Designing a minibinder against a phage gp6-like head-tail connector protein

The target is a phage gp6-like head-tail connector protein from Burkholderiales.

Target sequence: MPTIKITDATAEPFALAEAKTHLRVTLVDPQNDAHIEGLITVARQAAEDRMQRTLLSTTWQLSLQAFPRGAVTLLKPRIQSVENIHYLDVEGVQQTLPANAYVLDTASEAGQLAPTPGSAWPATRPQPGAVRITYVAGYASADEIPKPIVQWIKLALTDLYVSRSRSSERPALPQDFADGLLATYEVQVL

Starting binder sequence: MDSFDDLLDRAEEDPEVERALARAWRRYARRRPSARRALRRYARSPPGERVAGLAIYGYPFFDRGEGGRLLRREYRRLERRRR

Folding the sequences together gives this model.
Amino acid sequence: MPTIKITDATAEPFALAEAKTHLRVTLVDPQNDAHIEGLITVARQAAEDRMQRTLLSTTWQLSLQAFPRGAVTLLKPRIQSVENIHYLDVEGVQQTLPANAYVLDTASEAGQLAPTPGSAWPATRPQPGAVRITYVAGYASADEIPKPIVQWIKLALTDLYVSRSRSSERPALPQDFADGLLATYEVQVL
Amino acid sequence: MDSFDDLLDRAEEDPEVERALARAWRRYARRRPSARRALRRYARSPPGERVAGLAIYGYPFFDRGEGGRLLRREYRRLERRRR
Repeated sequence: MPTIKITDATAEPFALAEAKTHLRVTLVDPQNDAHIEGLITVARQAAEDRMQRTLLSTTWQLSLQAFPRGAVTLLKPRIQSVENIHYLDVEGVQQTLPANAYVLDTASEAGQLAPTPGSAWPATRPQPGAVRITYVAGYASADEIPKPIVQWIKLALTDLYVSRSRSSERPALPQDFADGLLATYEVQVL
Repeated sequence: MDSFDDLLDRAEEDPEVERALARAWRRYARRRPSARRALRRYARSPPGERVAGLAIYGYPFFDRGEGGRLLRREYRRLERRRR
């Protein structure tokens, strides 16, 4: 079952003013400012999609047909917390697993969710979506995002902003920009 | 234990680290087509932006699991050989 986004981040890796400085935009224009803010979101999401990683507080839901025998691995790290776990019991009745029934391990390779020691996952009716785990992922703040990631997002923002004068129907993904501009600088070791 | 985030910081500071991680990626990608496609994209990163490319294209393979263990092992080997 897929992991789906329930609520996207409400914060971004950098503020509008910082983005305008990077783009060398000095004009104060509410419509252009709103456009740039939208492009920051697109650039952040593009980075998240490529990394399979969450940068700022985002709510995800993992759906399973049943609990596994051991720990559940939560995708889209870095994992902050589990909001709830819902499941269908063997009678087909929706239940909410109490927060004290499970433990989230956020250590270095983290995202492991296990029953509290001495306990086991409850029995469920095996079917698509019988178990639904809602959780929050992302770094605690923009300051904790590794600088190379923030730099990539700024480069993607520049590409998106420049390309708007050519076409606004489908903004180019940062990869298309990188492939087109960098073809002459390929690393020989490949 | 060094996380992939830690390795990125070290690669930002030291090009020898970045090159060692790239060599480890090439070994990991030998029989993994998706890792090879991502490596090709990383290799096209602009001058001065190679660590940014390492971050964006490397996370799916090296944040955890077998790929992560390989990269950390290669970094530790480099550190043992240095002063």

All structures and outcomes described here come from computation, and none has been measured in the lab.

What happens when the binder takes S45V/P60N? The design is predicted to bind much more weakly, so the starting binder remains the parent sequence, the one on which new replacements are made. Binder S45 is a loop residue with no lasting target contact, while P60 in helix 4 rests against target M51. The new binder cannot be placed reliably on the target. Putting a polar asparagine beside methionine is a plausible cause, though the two replacements cannot be separated.

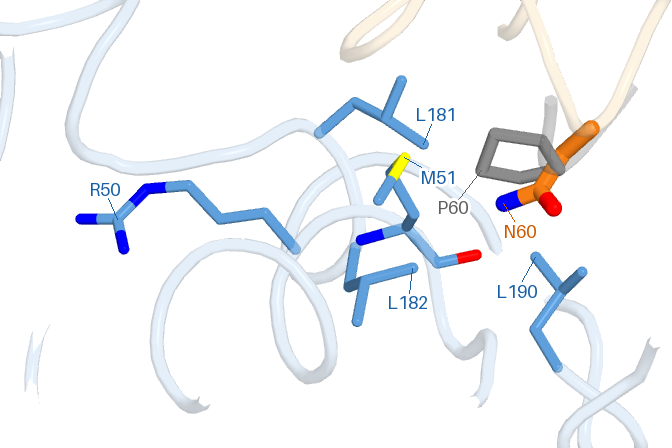
P60N near target R50, M51 and L181, with the old side chain in gray, the new one in orange and target residues in blue. Dashes in these pictures mark polar contacts in a single prediction; only those that persist from model to model count as bonds in the text.

How does D9A/E12V in helix 1 fare? This pair is predicted to bind more tightly and becomes the parent sequence. Binder position 9 makes no steady contact before or after. E12 only grazes target P148, whereas V12 settles against it. A nonpolar valine suits the proline ring, which may explain the gain, although D9A could contribute too.

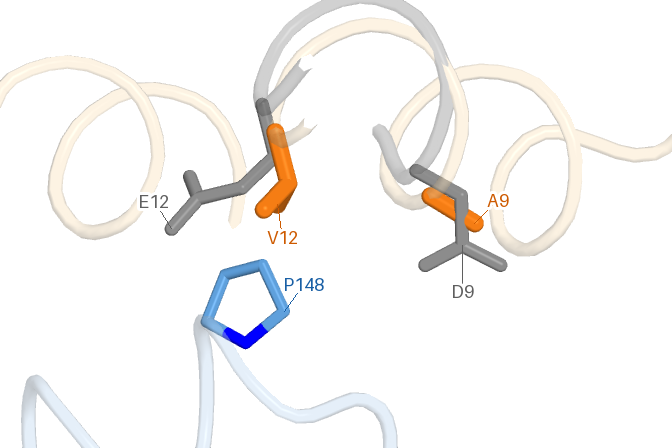
D9A/E12V, shown with target P148.

What does R41Y/I56F do? Predicted binding is far weaker, and neither replacement is kept. Binder R41 in helix 3 lies against target D176, and I56 in helix 4 nestles among target A47, R50, M51, I149 and W152. With both replaced, no dependable binding arrangement emerges. A rigid phenyl ring may fit this largely hydrophobic pocket poorly, but losing the arginine beside an aspartate could also matter.

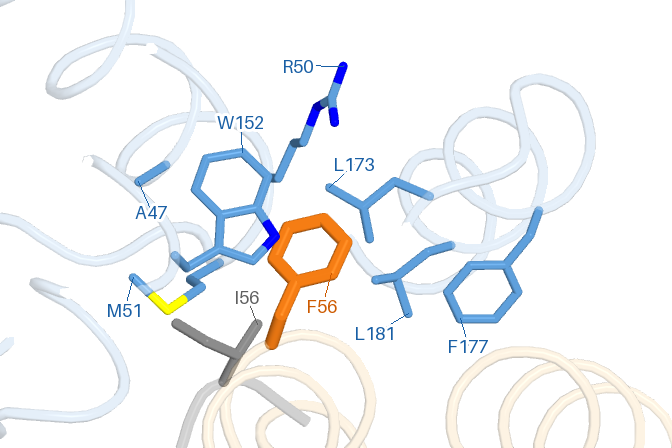
I56F among target residues including A47, R50, M51 and W152.

What about V51D in helix 4? The binder is predicted to bind much more weakly, and the parent sequence stays. Its V51 sits against target P148, while the aspartate version has no well-defined position on the target. The likely problem is that a carboxylate must shed water to approach the proline ring, which offers it no hydrogen bond in return.

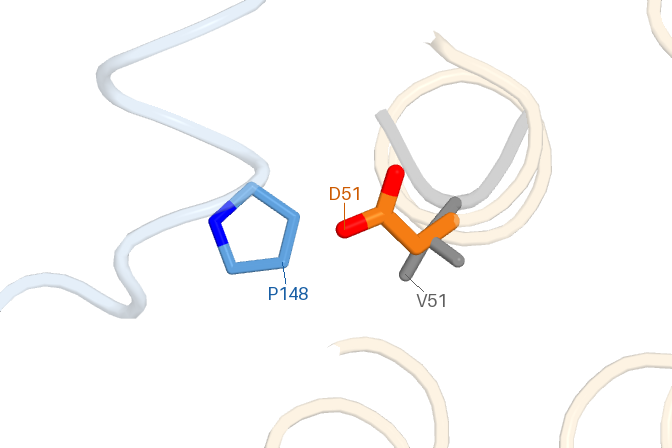
V51D beside target P148, with the variant laid onto the parent's pose.

How does the binder respond to I56L/Y57R? It is expected to bind far more weakly, so the pair is dropped. Binder I56 fills the pocket lined by target M51, I149 and W152, and neighboring Y57 leans on target R50. The new complex is too uncertain for its contacts to be read. Leucine branches differently from isoleucine, and arginine would bring a positive charge toward R50, so shape, repulsion or both could be responsible.

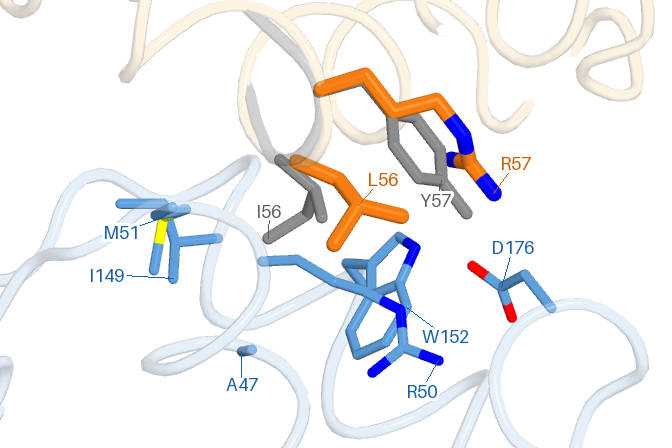
I56L/Y57R laid onto the parent's pose, near target R50, M51, I149 and W152.

What comes of S3K/D63W? This design is predicted to bind more weakly and is set aside. Binder D63 in helix 4 forms a salt bridge with target R53, despite lying near the negative target E109. Tryptophan trades that bridge for contact with target P77, E109 and A110. Near the binder's N-terminus, S3 brushes E109, whereas K3 approaches the positive target R78.

The binder also shifts: its A52 meets target Q151, its Y59 leaves target I149, and its R64 loses a hydrogen bond to the backbone of target A110. The new packing may not repay these losses, though neither replacement is tested alone.

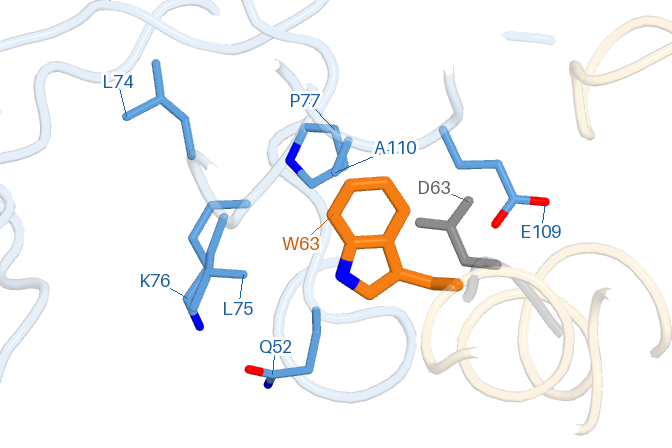
D63W near target P77, E109 and A110, with the old binder laid onto the new pose.

What is the effect of D5F in helix 1? Computed binding weakens sharply, and the aspartate is retained. Binder D5 hydrogen bonds to target Y139 and lies against both Y139 and P146. The phenylalanine version yields no trustworthy complex. Its side chain is larger and cannot make that hydrogen bond, which suggests that this site prefers a compact polar partner for the tyrosine hydroxyl.

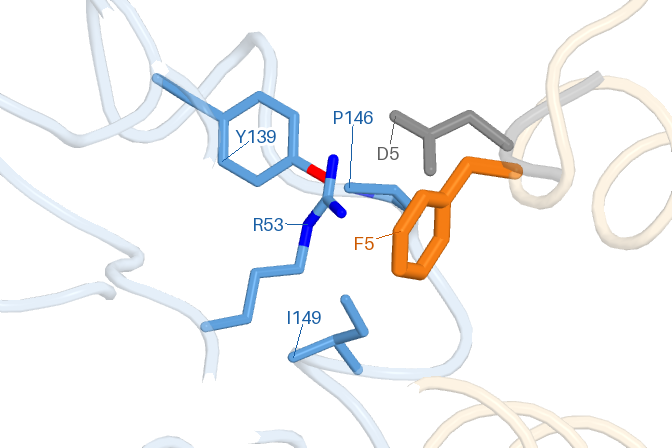
D5F laid onto the parent's pose, with target R53, Y139, P146 and I149.

Where does V51F/D63Q lead? The design is predicted to bind much more weakly, leaving the parent sequence unchanged. Binder V51 touches target P148 and D63 pairs with target R53, but the variant cannot be positioned with confidence. Phenylalanine may crowd the proline, and neutral glutamine cannot form a salt bridge. Either could account for the loss.

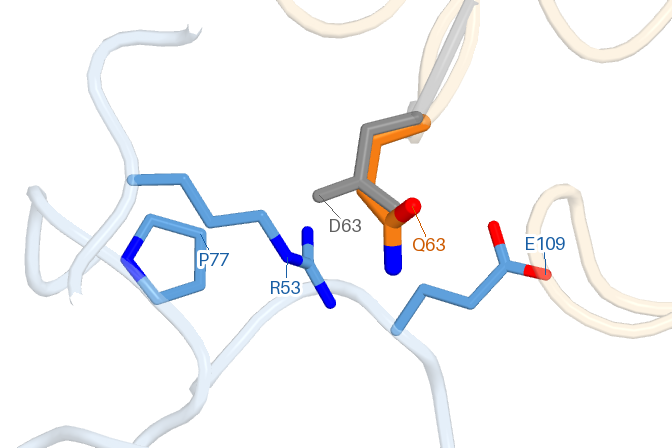
D63Q laid onto the parent's pose, near target R53, P77 and E109.

How does S3R compare? Predicted binding is about the same, and serine stays. Binder S3 makes only glancing contact with target E109, while R3 comes near the like-charged target R78 and the binder moves. A positive charge seems tolerable here, hinting that D63W was the more costly half of S3K/D63W.

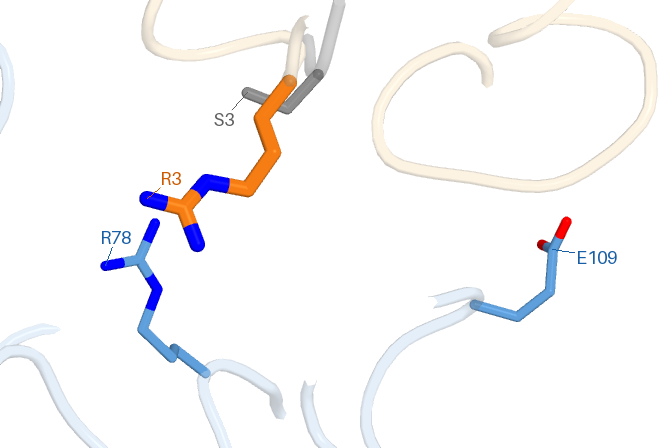
S3R with target R78 and E109.

What happens with V51Y? It is predicted to bind far more weakly and is not carried forward. Although larger than valine, the binder's tyrosine only skims target P148. The binder shifts so that its A55 lies against the proline, and its R64 loses the hydrogen bond to target A110. Together with the aspartate and phenylalanine designs, this suggests that position 51 needs a nonpolar side chain of about valine's size.

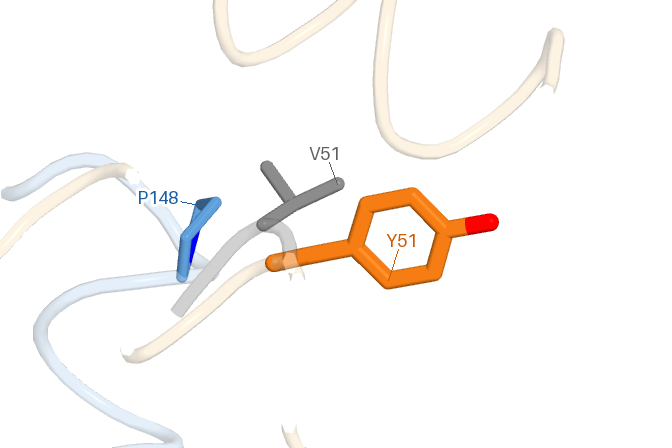
V51Y next to target P148.

What does G68R in helix 5 do? The design is predicted to bind more tightly, and G68R joins D9A/E12V in the parent sequence. Neither glycine nor arginine holds a steady contact with the target. As the binder repositions, its A52 gains contact with target Q151 and its R64 gives up the hydrogen bond to target A110. These contacts do not explain the gain. Arginine favors a helix more than glycine does, so an indirect structural effect is possible.

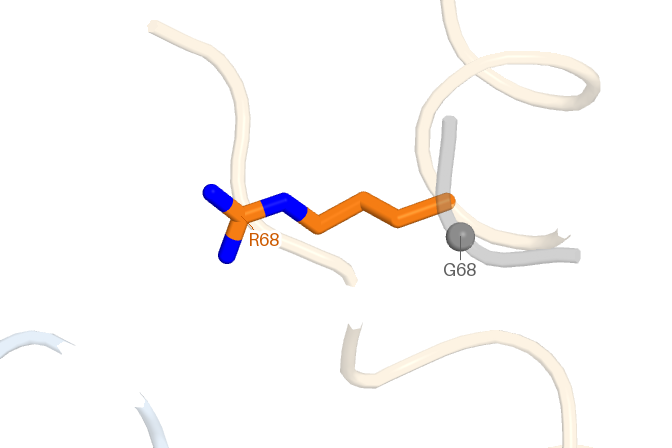
G68R, with no target residue close enough to be drawn.

How does Y57D turn out? The binder is predicted to bind more weakly, so tyrosine is kept. Binder Y57 lies along target R50, and aspartate replaces that packing with a salt bridge to the same residue. The binder moves, however, bringing its R41 near the like-charged R50 and costing its E49 both a hydrogen bond and packing with target Q151. The new charge pair apparently does not compensate for the missing ring and the rearrangement.

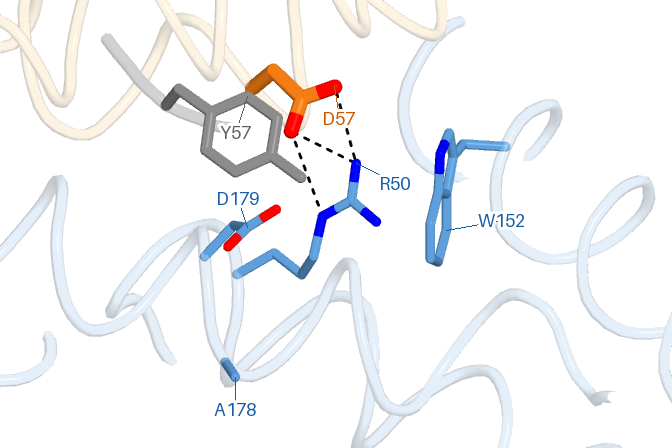
Y57D with target R50, W152, A178 and D179.

What about A52K in helix 4? Much weaker binding is predicted, and the replacement is discarded. The small methyl group of binder A52 tucks against target Q151 and W152. With lysine there, no reliable complex is found. There is probably too little room for a long, charged side chain where the helix runs so close to the target.

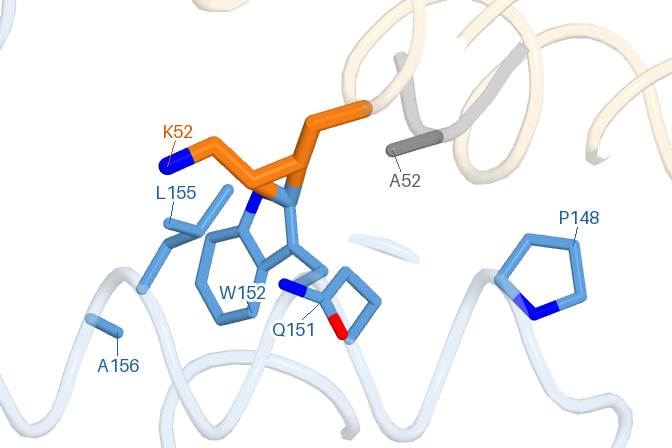
A52K among target P148, Q151, W152, L155 and A156.

What follows from Y59Q, also in helix 4? This design is expected to bind far more weakly, and the parent sequence stands. Binder Y59 spreads across target M51, R53 and I149, while the glutamine version has no clear placement. Glutamine is polar and flexible, and it probably cannot stand in for a broad ring against this partly hydrophobic surface.

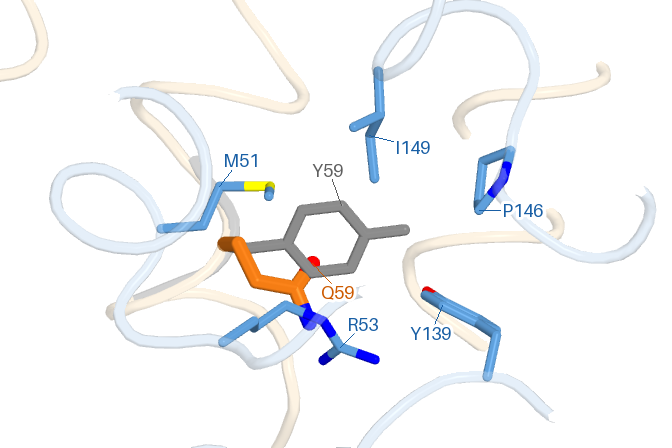
Y59Q laid onto the parent's pose, near target M51, R53, Y139 and I149.

How does P60L/D63N fare? Modelled binding drops steeply, so both replacements are left behind. Binder P60 contacts target M51 and D63 bridges to target R53, but the variant's contacts are too uncertain to describe. Leucine stays hydrophobic but lacks proline's compact ring and backbone constraint, while asparagine keeps aspartate's shape without its charge. The result does not tell us which difference matters.

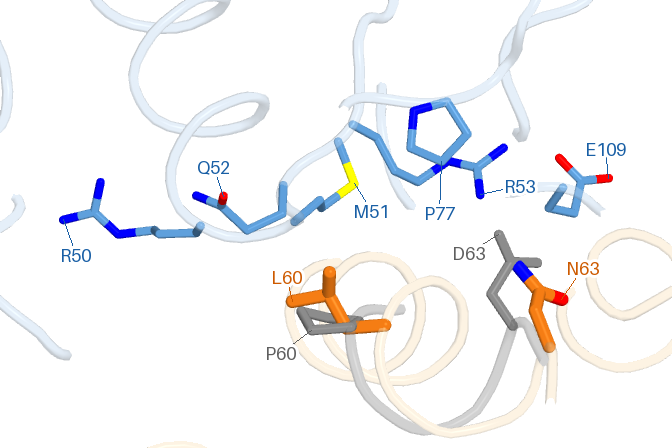
P60L/D63N laid onto the parent's pose, near target M51, R53 and E109.

What is the effect of G53F in helix 4? The binder is predicted to bind more tightly, and this becomes the parent sequence. Binder G53 hardly reaches target W152, whereas phenylalanine rests against it. Covering the tryptophan with another aromatic ring is a likely source of the gain.

The accompanying shift may help too. New hydrogen bonds link the binder's G48 backbone to target Q151, its Y57 to target R50 and its Y59 to target Y139. Binder E49 loses its hydrogen bond and packing with Q151, and binder D63 is no longer close to the negative target E109.

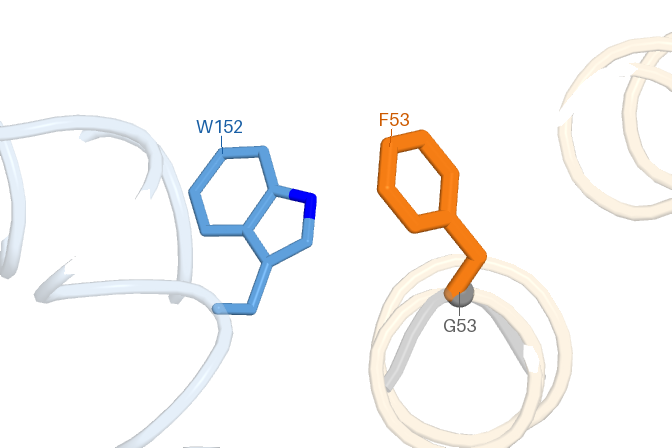
G53F beside target W152.

What comes of Y59F/R69L? Predicted binding is essentially unchanged, and the pair is not adopted. Binder F59 still lies against target M51 and R53, but loses tyrosine's contact with target I149 and its hydrogen bond to target Y139. In helix 5, binder R69 just brushes target E109, and L69 has no regular partner. Set beside Y59Q, this suggests that the ring matters more than the hydroxyl, unless R69L masks a loss.

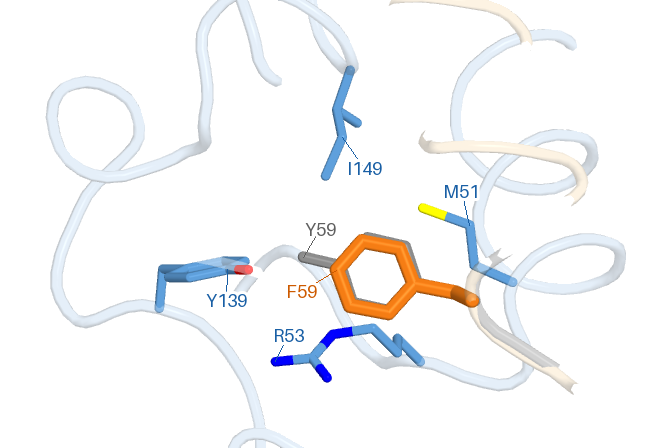
Y59F with target M51, R53, Y139 and I149, the old binder laid onto the new pose.

How does the binder respond to V51A/Y57A? It is predicted to bind much more weakly, and the parent sequence is retained. Binder A51 still reaches target P148, but A57 loses tyrosine's packing and hydrogen bond with target R50 and only grazes target L181. The binder shifts, bringing its A55 onto P148 while separating its G48 from target Q151 and its I56 from target I149. The contacts point toward Y57A as the larger cost, though the smaller side chain at position 51 may share the blame.

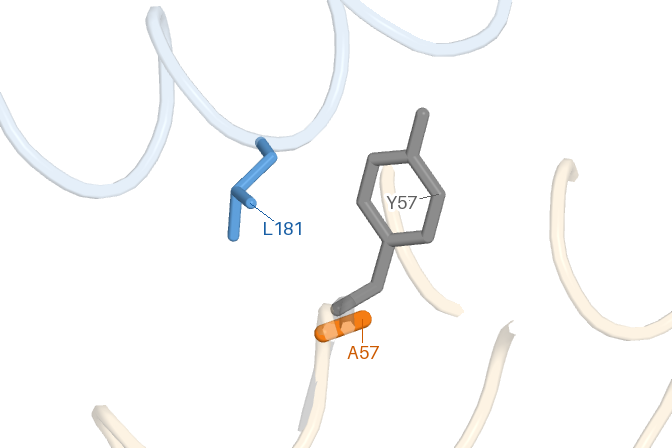
Y57A near target L181, with the old binder laid onto the new pose.

The best design overall carries D9A/E12V/G53F/G68R. It is predicted to bind much more tightly than the starting binder, and its interface is modelled with confidence.

Final binder sequence: MDSFDDLLARAVEDPEVERALARAWRRYARRRPSARRALRRYARSPPGERVAFLAIYGYPFFDRGEGRRLLRREYRRLERRRR

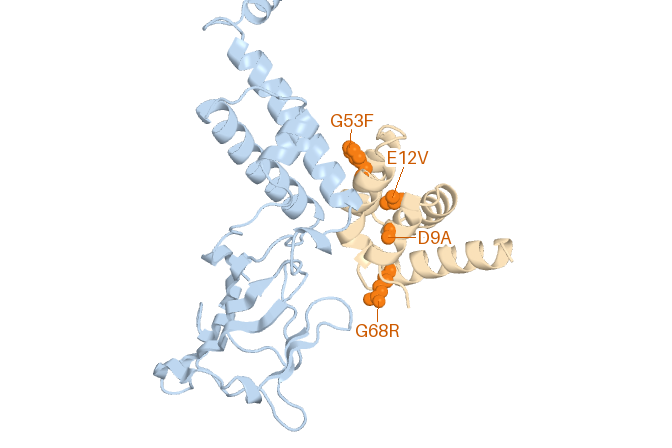
The whole final complex, with the target in pale blue, the binder in pale orange and the side chains that differ from the start as orange spheres.

Against this target, the predictions favor a closely fitted, largely hydrophobic face on binder helix 4. That means isoleucine at 56 in the pocket formed by target A47, R50, M51, I149 and W152, a small alanine at 52 against target Q151 and W152, and valine at 51 on target P148. They favor aromatic rings at binder positions 53, 57 and 59, facing target W152, R50 and the M51 and R53 surface, respectively. Binder P60 on target M51 and the salt bridge from binder D63 to target R53 also look worth keeping, although these two residues, like I56, are only ever replaced alongside another.

Around that core, the predictions favor aspartate at binder position 5 for target Y139, valine at 12 for target P148 (tested only with D9A), and arginine over glycine at 68. They argue against a charge or a large ring at 51, lysine at 52, phenylalanine at 5, and removing the ring at 57 or 59, even when, as at 57, a salt bridge takes its place.